# Fitting a nanobody to the helices of ParD

How does a binder cover a surface where greasy and polar side chains sit side by side? On the helices of the Pseudomonas antitoxin ParD, valine, leucine and isoleucine lie among histidine, arginine and glutamine. Burying the first group is usually favorable, but burying the second strips away water whose hydrogen bonds need replacing.

Our target: MVDRVSYDVDDMRQQLSERLDQAVQAVQSRQSSGQDIPEAMHERLIRIRSMQATLEQGLDISPEMESFLAWEKQHGLVE

Our starting nanobody: DVQLVESGGGLVQPGGSLRLSCAASGFTSSIFFMGWFRQAPGKEREFIGSIEVEFDLLFYAVSEKGRFTISRDNSKNTLYLQMNSLRPEDTAVYYCAAITAGNIRSGYDYWGQGTLVTVSS

Co-folded model of the target and the binder:
Amino acid sequence: MVDRVSYDVDDMRQQLSERLDQAVQAVQSRQSSGQDIPEAMHERLIRIRSMQATLEQGLDISPEMESFLAWEKQHGLVE
Amino acid sequence: DVQLVESGGGLVQPGGSLRLSCAASGFTSSIFFMGWFRQAPGKEREFIGSIEVEFDLLFYAVSEKGRFTISRDNSKNTLYLQMNSLRPEDTAVYYCAAITAGNIRSGYDYWGQGTLVTVSS
Repeated sequence: MVDRVSYDVDDMRQQLSERLDQAVQAVQSRQSSGQDIPEAMHERLIRIRSMQATLEQGLDISPEMESFLAWEKQHGLVE
Repeated sequence: DVQLVESGGGLVQPGGSLRLSCAASGFTSSIFFMGWFRQAPGKEREFIGSIEVEFDLLFYAVSEKGRFTISRDNSKNTLYLQMNSLRPEDTAVYYCAAITAGNIRSGYDYWGQGTLVTVSS
């Protein structure tokens, strides 16, 4: 098992927590205003949680993060 | 020892209502999502909707919006599906499913055995 990754694990944990908070607030905002919630927002939460679980298992999340960021842009979930 | 058990299925007339329950037990990891799916004979399993457990965020398939309502009893790890204005095409086996911290990378990987709903006059 490779014990090193290309990022600081504590910094990455914080980034994922912040991304989760942003994703949750986006859904909460739509729910409180009665707007439809796109299926992509559901998938976004699942993918963030998956990266969090992978990180806490001591595994490298870099490939999953790269795929996720591109996917997020394609679905218009970030600027 | 991990179990999801659906109940509340049965025979109902068109236009009727039915409330399904799903009891979760034996989970050692936090449940992140609980969801409802259905499968009619000869068809693929179809997503109905889900709840994200920590923040009570509700997600519905577009086709089911308005007739079905998902709710949860936080104290019992029980998920509900209220189905109104039922039609014969709603006839299917209804499944409860879960995503936990331990299986999140696999998606919905815990499934109940299903409960049959038949909508017929």

At the outset, the binder's CDR2 loop reaches target Val24, Val27 and Gln31, CDR1 lies across target His42 to Arg49, and CDR3 meets target Ile46 to Ser50. Every structure here is a computer model, and every effect on binding is calculated from those models rather than measured.

## Trial 1: S50T/E54Q/L57T/R105T

We begin with S50T/E54Q/L57T/R105T, and predicted affinity decreases sharply. In the starting binder, Ser50 hydrogen-bonds to target His42, Glu54 pairs with target Arg49, Leu57 covers target Val24 and Val27, and Arg105 is peripheral. The variant cannot be placed reliably, so we cannot say which substitution does the damage. The start remains the running best.

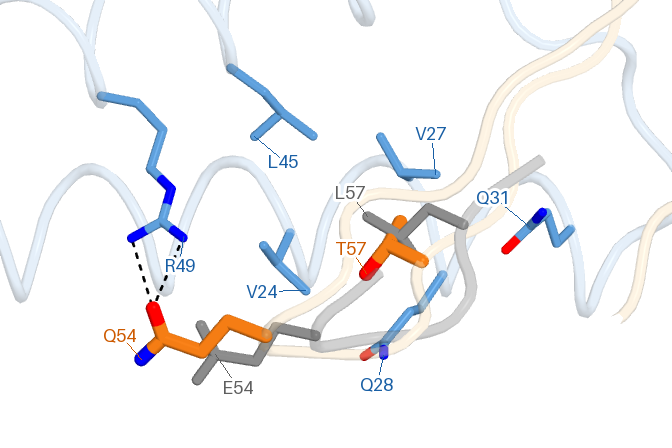
L57T and E54Q near target Val24, Val27 and Arg49, with old side chains gray, new ones orange and target residues blue. Dashes in these pictures mark polar contacts in a single prediction; the text counts only contacts that most of the models share.

## Trial 2: L57D

L57D alone is predicted to destabilize the complex severely. This CDR2 leucine rests against target Val24 and Val27, and with aspartate no dependable binding mode emerges. The likely problem is desolvation: a carboxylate must shed water to sit here, and valines offer nothing in return.

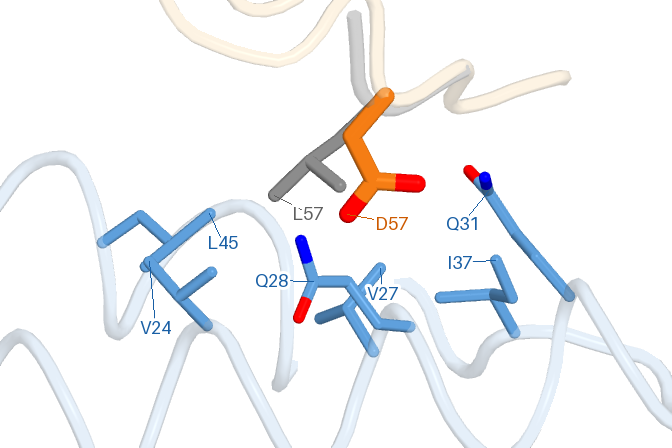
L57D overlaid on the earlier pose, beside target Val24 and Val27.

## Trial 3: F33L

For F33L, the predicted effect is about neutral, and the running best stands. In CDR1, Phe33 spans target His42, Leu45 and Ile46, whereas leucine reaches only Ile46. Binder Phe32 picks up target Leu45 and Ile46, perhaps compensating, although the salt bridges to target Arg49 and the packing of binder Ile99 disappear.

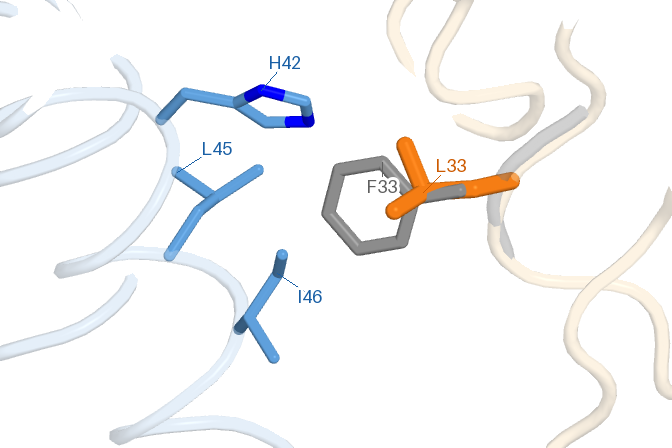
F33L with target His42, Leu45 and Ile46.

## Trial 4: I104T

With I104T, the nanobody is predicted to bind better, giving us a new running best. In CDR3, Ile104 lies against target Ile46, Arg49 and Ser50. Threonine instead meets target Gln57 and Leu59, while binder Gly102 gains a backbone hydrogen bond to that glutamine. The smaller, more polar residue may let the loop settle farther along the helix.

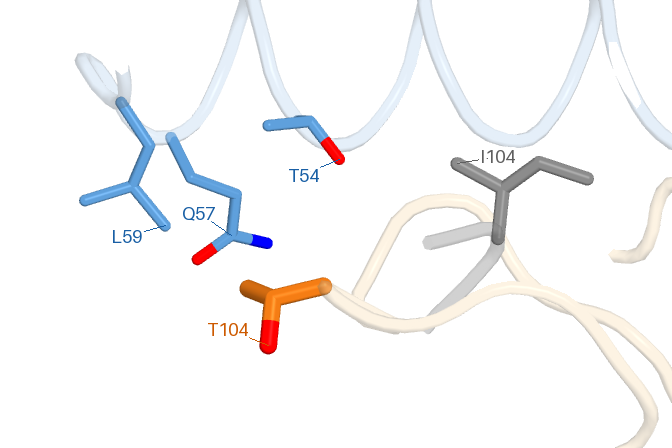
I104T near target Thr54, Gln57 and Leu59, with the old binder overlaid on the new pose.

## Trial 5: F55N/G107T

F55N/G107T is predicted to stabilize the complex, and both substitutions carry forward. Locally, little changes: binder residue 55 still meets target Val24, and binder residue 107 still skims target Ile46. Elsewhere, binder Thr104 gains a backbone hydrogen bond to target Ser50 and packing against Thr54, and binder Tyr108 hydrogen-bonds to target His42. These gains may outweigh the lost salt bridge from binder Glu52 to target Arg49, but we cannot credit either substitution separately.

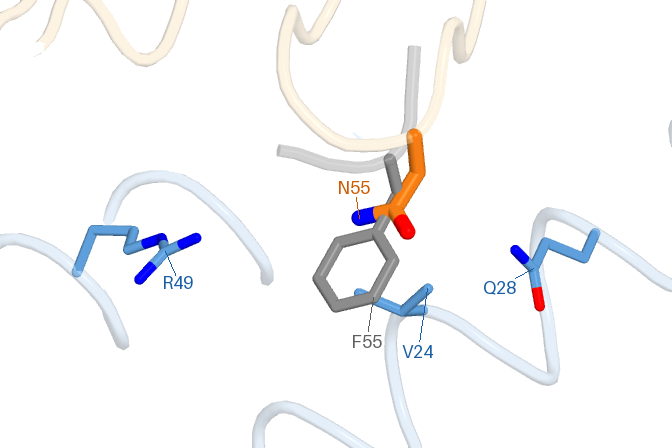
F55N with target Val24, Gln28 and Arg49.

## Trial 6: T104H

T104H scores below the running best. Histidine keeps the backbone bond to target Ser50, leaves Ala53, reaches Leu59 and hydrogen-bonds to Gln57. Even the salt bridge from binder Glu52 returns. However, binder Tyr108 loses both its packing and its hydrogen bond with target His42, which may cost more than the new contacts supply.

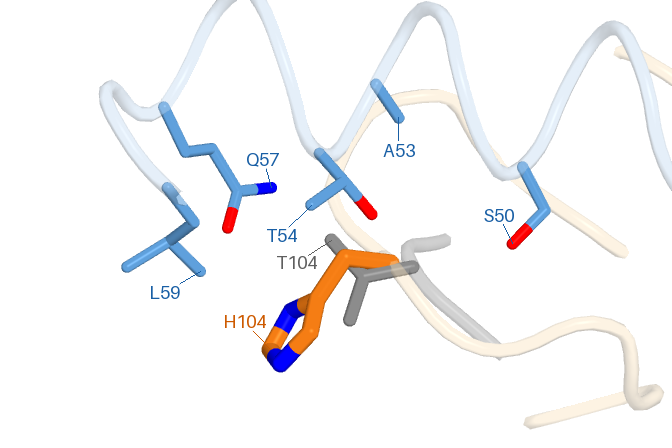
T104H among target Ser50, Ala53, Thr54, Gln57 and Leu59.

## Trial 7: F33L/A101N/G102S/S106G

With F33L/A101N/G102S/S106G, predicted affinity increases, and this becomes the running best. Binder Ala101 only grazes target Ala53, but Asn101 lies against target Arg49 and hydrogen-bonds to it through backbone and side chain. An amide oxygen suits arginine, making this a plausible contributor, though it is not isolated. Meanwhile, binder Glu54 loses its salt bridge, Ser102 lacks glycine's bond to target Gln57, and binder Phe32 takes over target Leu45 from its neighbor. Binder residue 106 stays peripheral.

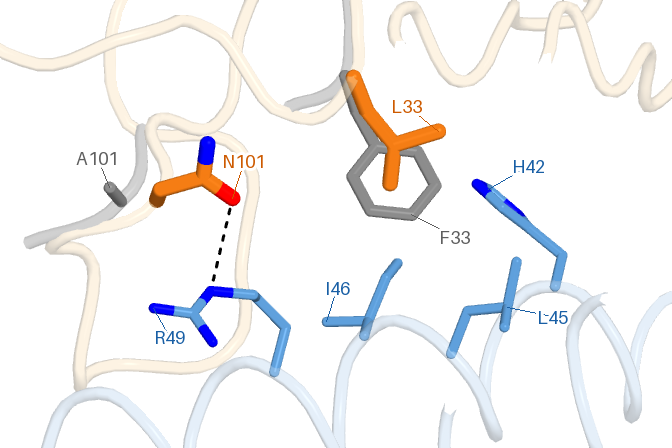
F33L and A101N with target His42, Leu45, Ile46 and Arg49.

## Trial 8: N55F/N101L/T104I/G106S

The predicted effect of N55F/N101L/T104I/G106S is strongly negative. Binder Leu101 still touches target Arg49, but without hydrogen bonds. Binder Ile104 lacks the backbone bond to target Ser50, and binder Tyr108 leaves target His42. The other substitutions change little locally. Trading polar contacts for greasy ones seems costly here, even though binder Glu54 regains its salt bridge.

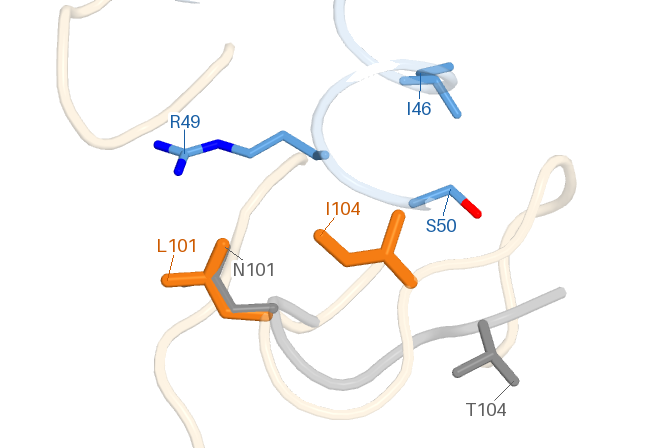
T104I and N101L near target Ile46, Arg49 and Ser50, with the old binder overlaid on the new pose.

## Trial 9: L57I/F59Q/R105S/G106Y

L57I/F59Q/R105S/G106Y scores far below the running best, and its placement is uncertain. Consider what is replaced: binder Phe59 sits among target Val27, Ile37, His42 and Leu45, with binder Leu57 alongside, while the CDR3 pair hardly reaches the target. Putting an amide into that largely nonpolar patch is a reasonable suspect, although the other substitutions may contribute.

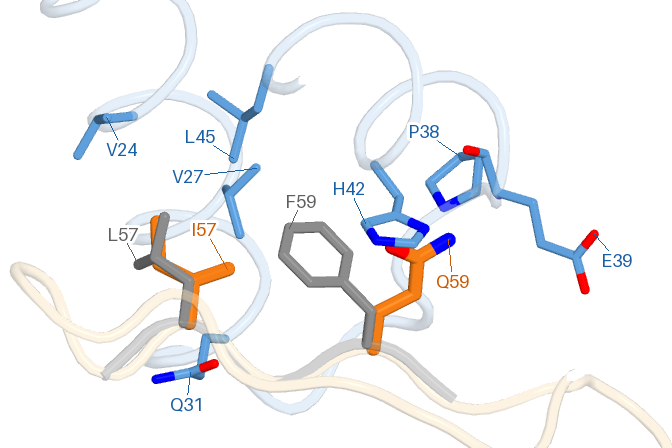
F59Q and L57I overlaid on the earlier pose, near target Val24, Val27, His42 and Leu45.

## Trial 10: Y108N

Y108N is predicted to bind far worse. In CDR3, Tyr108 both packs against target His42 and hydrogen-bonds to it. Asparagine merely brushes target Arg49, and the binder shifts. It can form hydrogen bonds too, but presumably lacks the reach and ring surface to replace tyrosine.

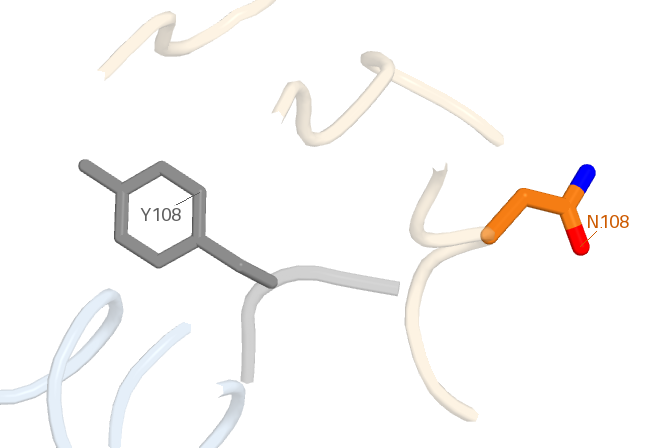
Y108N with the old binder overlaid on the new pose and no target residue near enough to draw.

## Trial 11: N55Q/L58H/N103E/Y108S

N55Q/L58H/N103E/Y108S brings a large decrease in predicted affinity. Binder Gln55 adds a hydrogen bond to target Gln28, binder His58 keeps the backbone bond to target Gln31, and binder Glu103 stays marginal. Serine at 108, however, has no lasting contact with the target. Given trial 10, losing the tyrosine is the likeliest explanation.

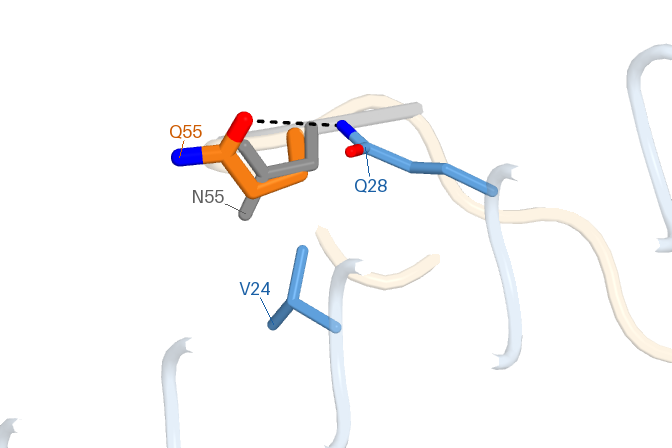
N55Q beside target Val24 and Gln28.

## Trial 12: F32D/F59Q

F32D/F59Q is predicted to destabilize the complex greatly. Both binder rings touch target Leu45, and the one at 32 also lies against target Arg49. We might imagine aspartate pairing with that arginine, but there is no trustworthy structure to support it. Lost hydrophobic packing probably dominates, in shares we cannot separate.

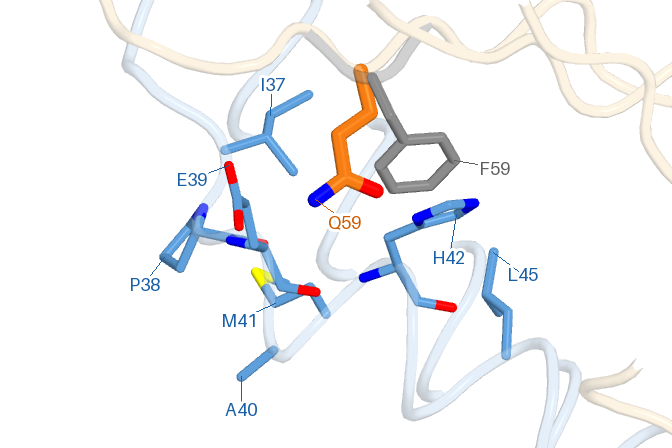
F59Q overlaid on the earlier pose, near target Ile37, His42 and Leu45.

## Trial 13: L33V/N103Q

For L33V/N103Q, the predicted effect is negative. The shorter valine keeps target His42 but loses Ile46, and binder Phe47 and Tyr108 both disengage from that histidine. Binder residue 103 remains at the fringe. This suggests that position 33 needs enough length to support the surrounding packing.

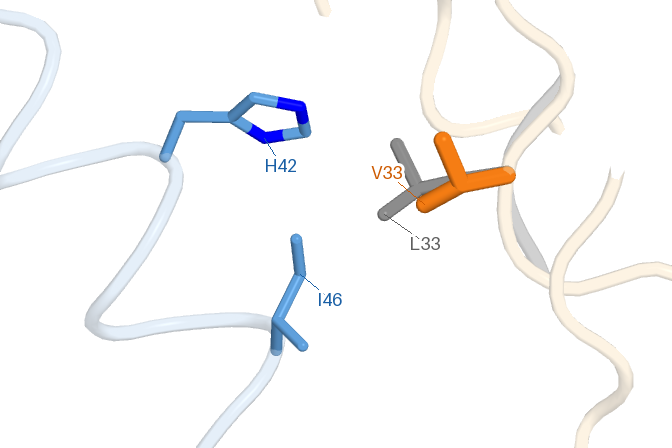
L33V with target His42 and Ile46.

## Trial 14: V53I/L58T/N101S/T104I

V53I/L58T/N101S/T104I is predicted to bind worse. Binder residues 56 and 58 lose their backbone bonds to target Gln31, binder Ser101 retains only the backbone bond to target Arg49, and binder Tyr108 loses its hydrogen bond. In the binder, Ile104 preserves threonine's contacts and Ile53 stays off the interface, so the thinner hydrogen bonding is a plausible cause.

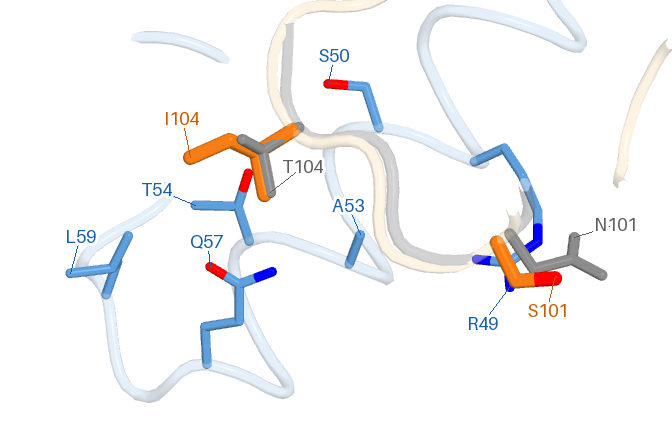
T104I and N101S near target Arg49, Ser50, Ala53 and Thr54.

## Trial 15: D56E/L57D/N103R/Y108R

With D56E/L57D/N103R/Y108R, predicted affinity decreases steeply, and no convincing complex forms in the model. We again have aspartate replacing the leucine that faces target Val24 and Val27, and we again remove the tyrosine from target His42. Earlier trials suggest either could suffice.

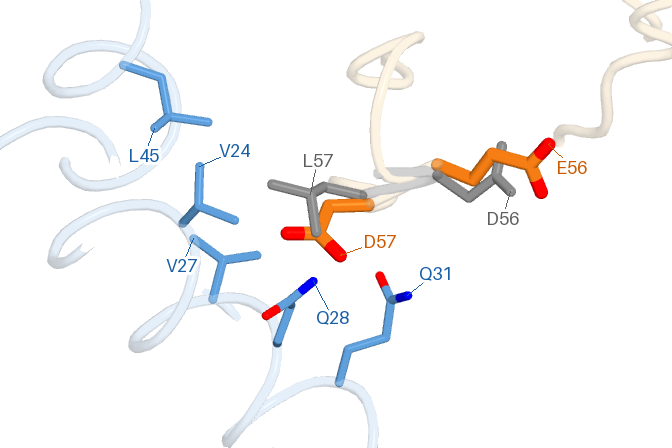
L57D and D56E overlaid on the earlier pose, near target Val24, Val27 and Gln31.

## Trial 16: L58K

L58K leaves predicted affinity essentially unchanged, and we keep leucine. Either residue in this CDR2 position hydrogen-bonds to target Gln31 through the backbone. That probably explains the tolerance, since a backbone contact can survive a very different side chain.

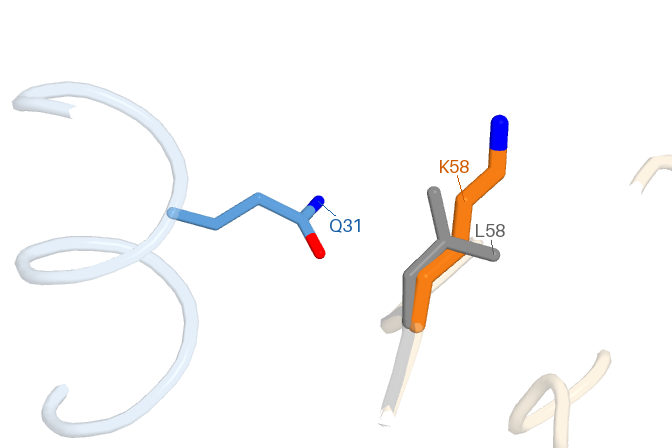
L58K beside target Gln31.

## Trial 17: N55V/L58I/N101S/S102P

N55V/L58I/N101S/S102P scores far below the running best. The substitutions affect binder contacts with target Val24, Gln31 and Arg49, but the variant's geometry is too uncertain to read. Serine removes the amide at 101, and proline could constrain CDR3 unfavorably, though both explanations remain conjecture.

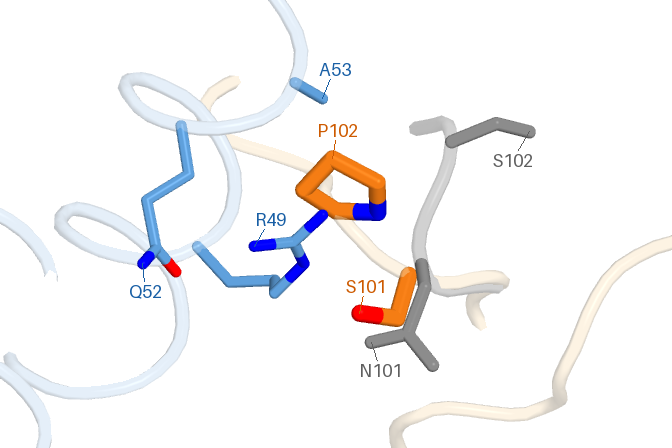
N101S and S102P overlaid on the earlier pose, near target Arg49, Gln52 and Ala53.

## Trial 18: G106H

G106H is predicted to destabilize the complex. The CDR3 glycine only skirts target Ile46 and Ser50, whereas histidine meets target Arg47 and Glu64 and hydrogen-bonds to the latter. The contacts do not explain this outcome. Perhaps the loop benefits from a small residue here.

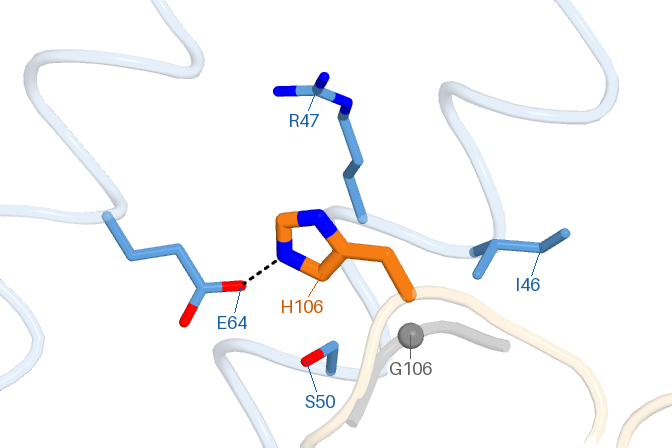
G106H with target Ile46, Arg47, Ser50 and Glu64.

## Trial 19: N55F/T104I

N55F/T104I restores two starting residues, and the predicted effect is negative. Binder Phe55 still meets target Val24. Binder Ile104 keeps its backbone bond but shifts its packing from target Ala53 and Thr54 to Arg49 and Ser50. Binder Asn101 loses its packing and backbone bond with that arginine, and binder Ile99 leaves target Ile46. Isoleucine may disturb the loop in this setting, although it makes no such shift in trial 14.

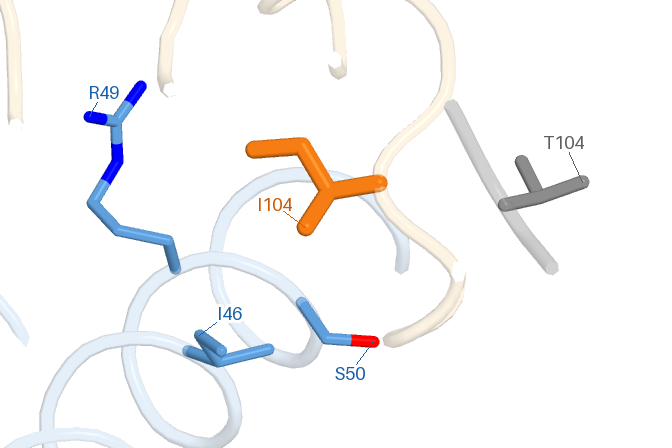
T104I near target Ile46, Arg49 and Ser50, with the old binder overlaid on the new pose.

## What ParD asks of a binder

The overall best comes from trial 7. It carries F33L/F55N/A101N/G102S/I104T/S106G/G107T and is predicted to bind far better than the start, with a confidently modelled interface.

Its sequence: DVQLVESGGGLVQPGGSLRLSCAASGFTSSIFLMGWFRQAPGKEREFIGSIEVENDLLFYAVSEKGRFTISRDNSKNTLYLQMNSLRPEDTAVYYCAAITNSNTRGTYDYWGQGTLVTVSS

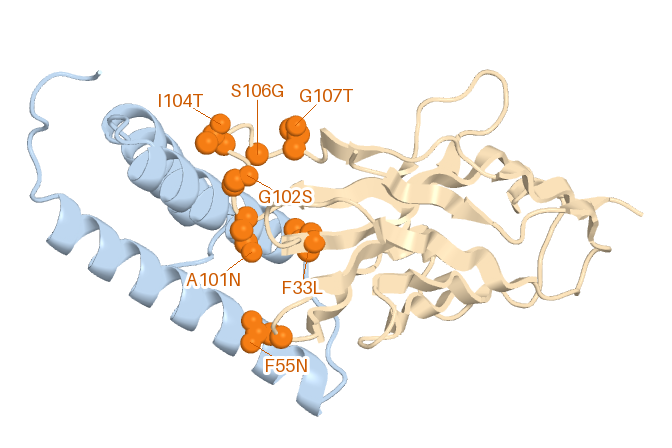
The final complex, with the target pale blue, the binder pale orange and side chains that differ from the start as orange spheres.

The predictions favor a hydrophobic center: binder Leu57 against target Val24 and Val27 and, on evidence from combined substitutions, binder Phe59 and Phe32 around target Leu45. Binder position 33 accepts leucine or phenylalanine. Target His42 is best served by binder Tyr108, which supplies both a ring and a hydrogen bond.

Farther along the helix, they favor modest polar residues, with binder Asn101 at target Arg49 and binder Thr104 near target Ser50 to Thr54. Salt bridges to that arginine appear dispensable. Binder position 58 tolerates lysine while keeping its backbone bond to target Gln31.

They disfavor a carboxylate at binder position 57, a short replacement for Tyr108, and histidine at 104 or 106, where new hydrogen bonds come with lower predicted affinity. On this surface, we should judge each added contact together with what happens to the rest of the interface.